Minibinder variants against a DUF4241 domain-containing protein

The target is a DUF4241 domain-containing protein from Actinomycetes.

Target sequence: MPSGRVEACDPFVTLGEGPVYAVEPGDYPVRVTVADVSPAQDGSHLREAYLSIVLADGEAASVEEAETVNGDDGGVGVDAGTVGFADHEAVSTAMPSDGVDWYEELFDSGEPDSWFELMDSTEHFRAGAANIVMPLAENGENVVLSHSGWGDGFYPVVLTRDADGSPLGLHIDLQVVGRSADHEDED

Starting binder sequence: MSLRTLLAALDYSLRRLAEAAGVEEDEAEAYISFIKSRLRSGKIKVTILDLDPSNGRSRRRRRR

Modelled complex:
């Protein structure tokens, strides 16, 4: 995140408008944590549990809800079953202008390079996650995204720190691990 | 995220849930310890994947 301003959002709904978190400027690995939620633990039912920016290696000593740069309420509201991270400043320059309908032209275009198709492709990563270079990127500006576990909802963004108080990671907690499948209709 | 970071984030998450539900502290601690133990032992399976930029092909990751 070269600007040091990380946006967490549902990319298909609020990209460019999500809450913004301050981090040390830099390029960081992004990781998805996937949990097996099947009763048999046999891989038959997988759900995304966290989408994380890895700021540093270390042992977490504390966890707190991450603060937004302006003191606005944080967390990710999800209406298209997706969460993502992007450099907030990059969205204004590397995505097409407001005159372009991103949903119809990029996200759900029906083309093989639509973001929906890339996110569900197993040839790049795995179904339910993607790392996508923005259309107008000059320096590889990207959006990293995954399915939001059980789907629509509101998910906290948490910050992990080591014993010295140094940031270790910024995580969207999809509230999957240690939770029953209460979000499913089990009538 | 590492397993240790996951365990810390999960501890925070489940404590927040227990507090909101009005669960007694010792009951919450027992449940949280149970879930963390299952994660450590592999009885709850998780996979952690790097999401590298791609040109449409899988390739070996290089150090930078």

All structures and binding outcomes here are computed, and none has been measured.

1. Leu6, in the binder's first helix, rests against target Tyr50. What does Leu6→Tyr do to target engagement? Prediction: Probably much weaker engagement, so the starting design remains the incumbent, the best design so far. The variant cannot be placed reliably on the target. A bulky, rigid ring may not fit where leucine sits.

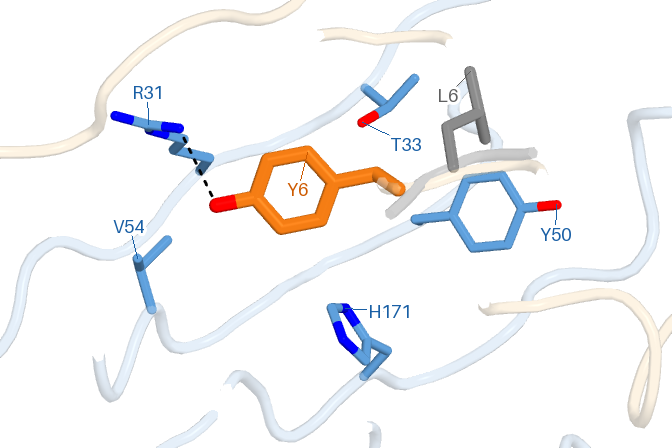
Leu6→Tyr near target Arg31, Thr33, Tyr50 and His171, with the old side chain gray, the new one orange and target residues blue. Only one of the repeated predictions is pictured each time, with dashes for its possible hydrogen bonds; the description keeps to bonds found in a majority of the models.

2. Binder Arg4, in the first helix, forms a salt bridge with target Glu59, while Ile44, in the binder's strand, grazes target Gln41. Does binding rise after Arg4→Lys/Ile44→His? Prediction: No, it falls, and the incumbent stays. No dependable bound structure emerges, so contacts cannot explain the loss or assign it to either edit.

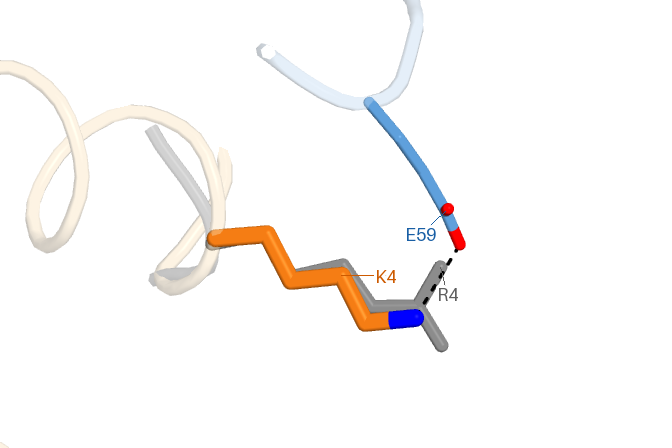
Arg4→Lys with target Glu59.

3. Leu10, in the binder's first helix, lies against target Val177. Is binding diminished in the Leu10→Asp variant? Prediction: Yes, greatly, and the edit is dropped. How this variant would sit on the target is uncertain. A likely cause is that a short, charged side chain is costly to bury beside valine and cannot replace leucine's hydrophobic packing.

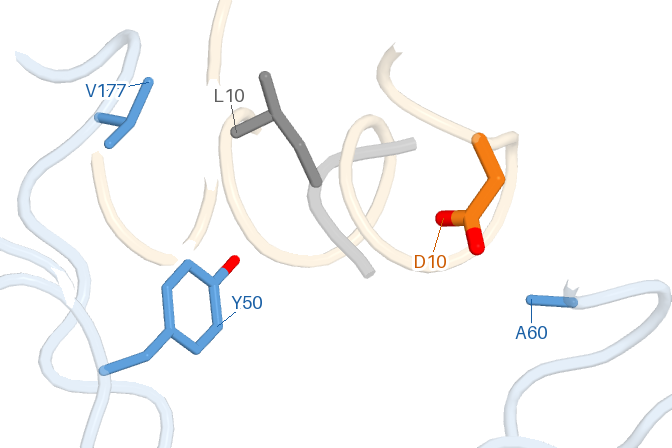
Leu10→Asp laid onto the earlier design's pose, with target Tyr50, Ala60 and Val177.

4. Farther along that helix, binder Leu17 leans on target Arg179. How would binding shift with Leu17→Arg? Prediction: It would probably strengthen, and this variant becomes the incumbent. Arg17 packs against target Gln175 and hydrogen-bonds to the backbone of target Gln175 and Val177. Elsewhere, binder Thr5 meets target Ala60, and binder Ser13 loses its hydrogen bond to target Arg179. Arginine's long reach and hydrogen-bond donors probably suit the backbone carbonyls of this target loop.

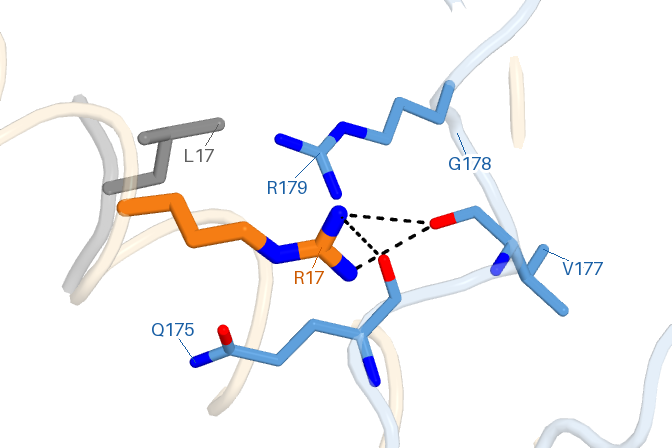
Leu17→Arg with target Gln175, Val177, Gly178 and Arg179.

5. Binder Ser13, in the first helix, hydrogen-bonds to target Asp173, and Pro53, in a binder loop, brushes target Asn131. If only variants that improve binding are worth making, does Ser13→Leu/Pro53→Trp qualify? Prediction: It doesn't; binding drops sharply, and the incumbent holds. The new contacts cannot be read with confidence. Leucine cannot supply serine's hydrogen bond, and tryptophan may disturb the loop, but their effects are not separated.

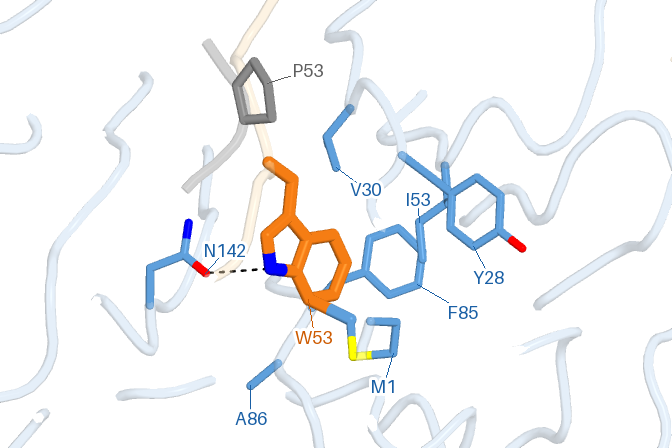
Pro53→Trp with target residues including Tyr28, Val30, Ile53 and Phe85.

6. Leu49, in the binder's strand, pairs its backbone with target Val32 and packs against target Val32 and Arg126. Would Leu49→Phe make the binder better? Prediction: Probably not; it looks unchanged, and the edit is not kept. Phe49 retains those contacts and reaches target Val34, while binder Asp50 gains a salt bridge with target Arg31. The site seems to have room for a ring, though the added contacts bring no clear benefit.

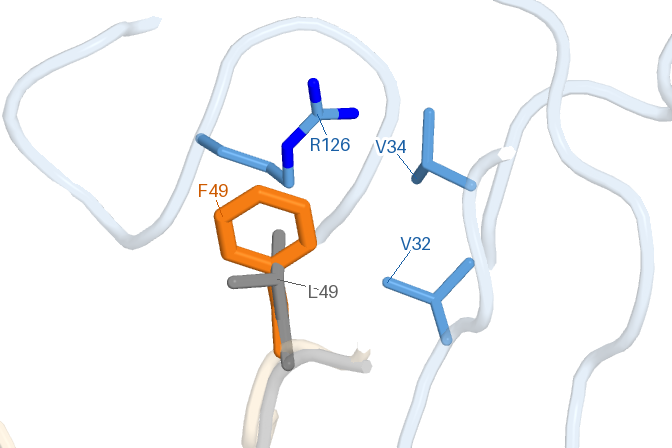
Leu49→Phe with target Val32, Val34 and Arg126.

7. Ile35, in the binder's second helix, covers target Gly178, and binder loop residue Lys43 lightly touches target Gln41. What is the consequence of Ile35→Ala/Lys43→Gln for engagement? Prediction: Probably far weaker engagement, so neither edit is kept. Ala35 has no lasting target contact, and Gln43 still only skims target Gln41. Binder Arg17 loses its bond to target Gln175, although binder Arg16 and Pro53 gain contacts. Losing hydrophobic bulk over the glycine is a plausible cause, but it is not tested alone.

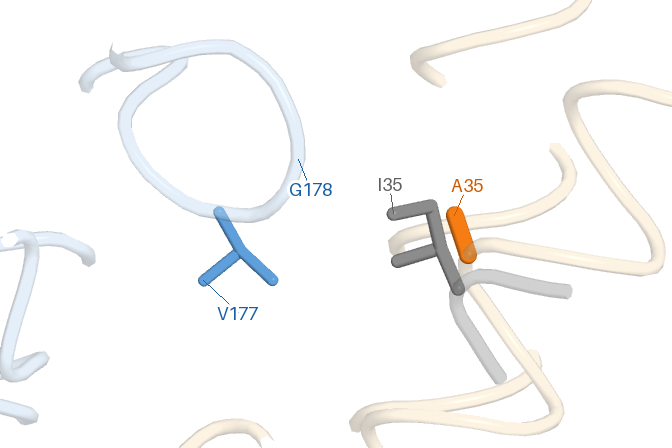
Ile35→Ala with target Val177 and Gly178.

8. In the incumbent's first helix, Leu14 just reaches target Val177 and Gly178, and Arg16 grazes target Glu65. Does binding rise after Leu14→Phe/Arg16→Ala? Prediction: No, it falls steeply, and the incumbent stands. There is no trustworthy bound arrangement, and such faint original contacts do not explain so large a loss. Phenylalanine might crowd its neighbors, or removing arginine might cost a useful charge attraction.

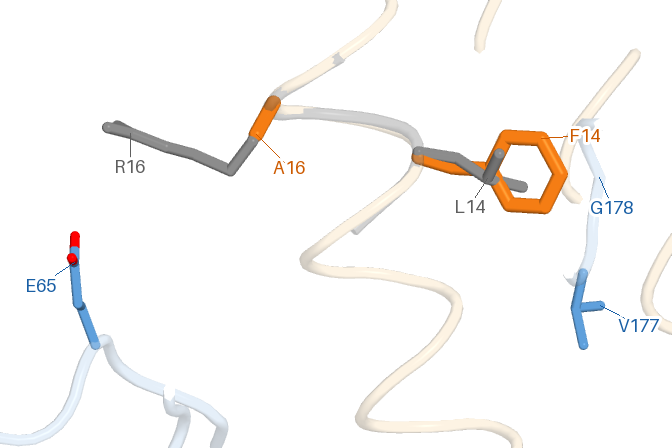
Leu14→Phe/Arg16→Ala with target Glu65, Val177 and Gly178.

9. Binder Met1 sits against target Tyr50 and His171, while Arg57, in the binder's tail, brushes target Glu123 and His124. Is binding diminished in the Met1→Glu/Arg57→Tyr variant? Prediction: Yes, severely, and both edits are discarded. Glu1 only skims target Gly58, and Tyr57 scarcely meets target His124 and Phe125. Binder Thr5 loses its packing and binder Arg17 its bond to target Gln175, while new polar contacts form with target Arg31. A charge in place of methionine may unseat the start of the helix, though the tail edit could also contribute.

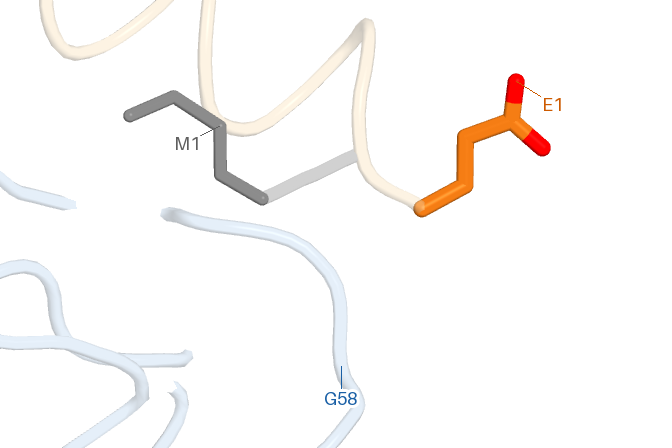
Met1→Glu with target Gly58, the old binder laid onto the new pose.

10. Ala9, in the binder's first helix, touches target Tyr50, while Arg63, in its tail, has no stable partner. How would binding shift with Ala9→Leu/Arg63→Phe? Prediction: It would probably strengthen, and both edits enter the incumbent. Leu9 packs against target Tyr50, Val63, Thr160 and His171, whereas Phe63 remains unengaged. Binder Arg16 gains a salt bridge with target Glu65, and binder Met1 and Thr5 give up packing contacts. Leucine plausibly fills a hollow that alanine leaves open, although neither edit is isolated.

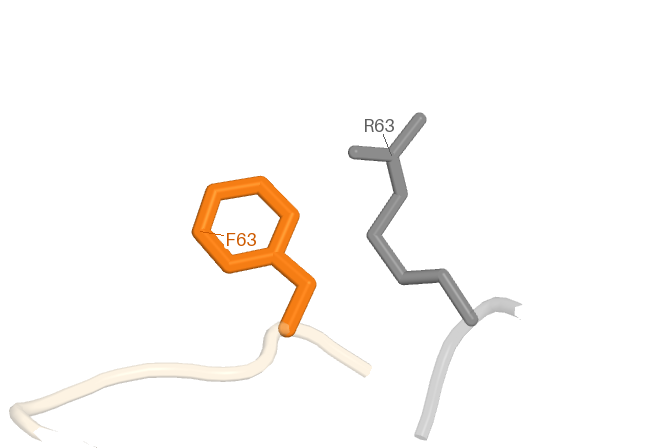
Arg63→Phe, the old binder laid onto the new pose, with no target residue near enough to draw.

11. In the binder's strand, Ile48 lies against target Arg31 and Thr33, and Leu49 against target Val32 and Arg126. Does Ile48→Thr/Leu49→Tyr qualify as an improvement in binding? Prediction: It qualifies; binding goes up, making this the incumbent. Thr48 still packs against target Arg31 and now hydrogen-bonds to target Thr33. Tyr49 keeps leucine's contacts and adds target Val34, while binder Met1 returns to target Tyr50. Since phenylalanine makes the same contacts without a gain in variant 6, the benefit may come from threonine's hydrogen bond, tyrosine's hydroxyl or the combination.

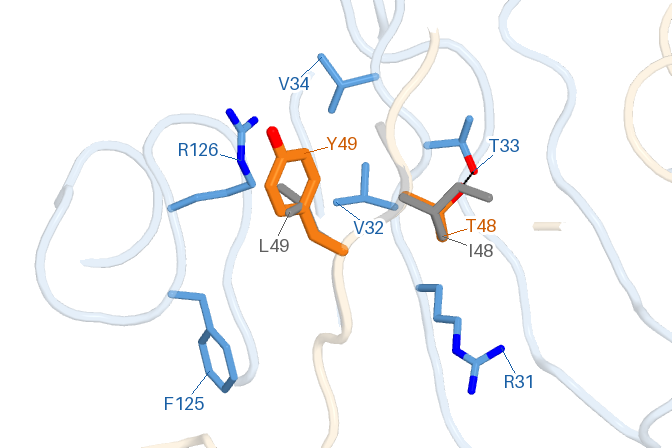
Ile48→Thr/Leu49→Tyr with target Arg31, Val32, Thr33, Val34 and Arg126.

12. Binder Met1 now touches target Tyr50, and binder Tyr49 rests on target Val32, Val34 and Arg126. Would Met1→His/Tyr49→Met make the binder better? Prediction: Probably not; it looks worse, and the incumbent stays. His1 hydrogen-bonds to target Ser52, Met49 keeps only the backbone pairing with target Val32, and binder Leu6 parts from target Tyr50. Reduced packing at either site could account for the decline.

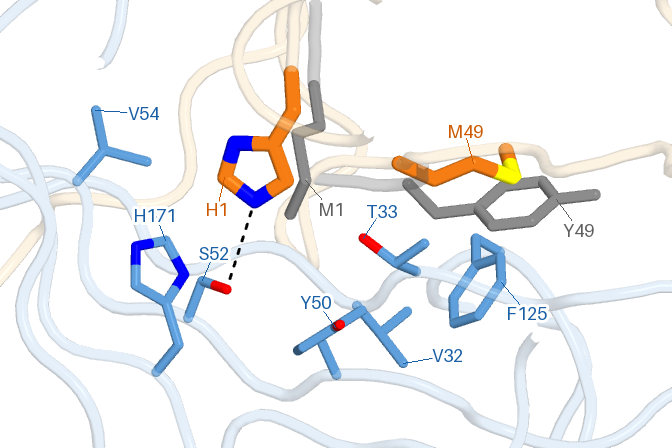
Met1→His/Tyr49→Met with target residues including Val32, Tyr50 and Ser52.

13. Binder Ser13 still hydrogen-bonds to target Asp173. What does Ser13→Thr do to engagement? Prediction: Probably weaker engagement, so serine is retained. Thr13 keeps the bond and adds packing against target Asp173 and Gln175. However, binder Arg17 loses its contacts with target Gln175 and Val177 and moves beside the positively charged target Arg179. The extra methyl group appears to displace Arg17, one helical turn away, into a repulsive setting.

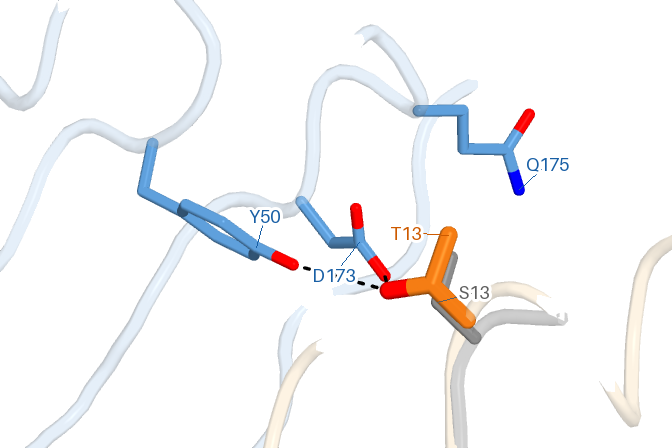
Ser13→Thr with target Tyr50, Asp173 and Gln175.

14. Binder Leu6 contacts target Tyr50, while binder Thr48 touches target Arg31 and hydrogen-bonds to target Thr33. Does binding rise after Leu6→Ser/Thr48→Tyr? Prediction: No, it falls, and the incumbent is unchanged. Ser6 makes no persistent contact, and Tyr48 packs against both of threonine's partners without the hydrogen bond. Binder Met1 also leaves target Tyr50, and binder Leu51 leaves target Val32. The lost packing, the lost bond or both may be responsible.

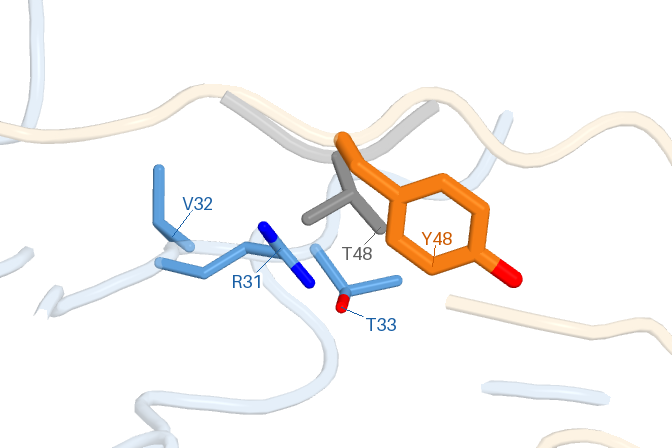
Thr48→Tyr with target Arg31, Val32 and Thr33.

15. Binder Arg4 now simply rests against target Glu59, and Tyr31, in the binder's second helix, hydrogen-bonds to the backbone of target Gly178. Is binding diminished in the Arg4→Glu/Tyr31→Arg variant? Prediction: No, it is about the same, and the incumbent stays. Glu4 still touches target Glu59, while binder Arg31 finds no steady partner. Unless the edits offset each other, neither the positive charge at position 4 nor the tyrosine's bond seems essential. That casts some suspicion on Ile44→His in variant 2.

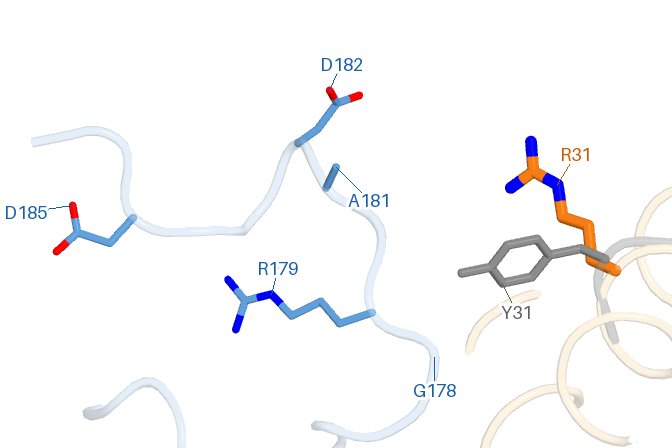
Tyr31→Arg with target Gly178, Arg179, Ala181, Asp182 and Asp185.

The best design overall is variant 11, which carries Ala9→Leu/Leu17→Arg/Ile48→Thr/Leu49→Tyr/Arg63→Phe. It is predicted to bind far better than the starting design, and its interface is modelled with confidence.

Final binder sequence: MSLRTLLALLDYSLRRRAEAAGVEEDEAEAYISFIKSRLRSGKIKVTTYDLDPSNGRSRRRRFR

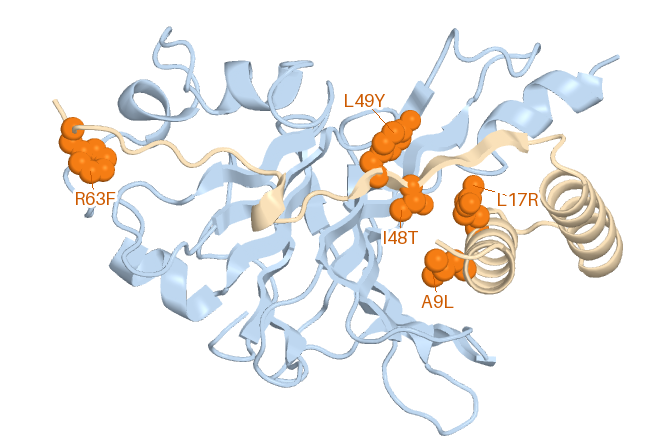
The whole final complex, with the target pale blue, the binder pale orange and side chains that differ from the start as orange spheres.

The predictions favor a binder that holds this target with both a helix and a strand. On the first helix, they favor leucine at positions 6, 9 and 10, facing the target surface around Tyr50, Val63 and Val177. Binder Tyr12, never varied, lies along target Val63 to Glu65. Position 13 suits a small serine that bonds to target Asp173 and leaves room for binder Arg17 to reach the loop backbone at target Val177. On the second helix, hydrophobic bulk at position 35 appears useful over target Gly178.

The binder's strand and the loop after it pair with the target's backbone through positions 45, 47, 49 and 51, with the unvaried Leu51 tucked among target Val32, Phe125, Ala129 and Val144. Here the predictions favor threonine at 48, bonded to target Thr33, together with tyrosine at 49. Binder positions 4 and 31 look more tolerant, and Phe63 has no evident interface role.

The clearest things to avoid in the binder are tyrosine at 6, aspartate at 10 and even slight extra bulk at 13. Paired edits also caution, less directly, against shrinking Leu6 or Ile35, enlarging Leu14 or Thr48, and making Met1 polar.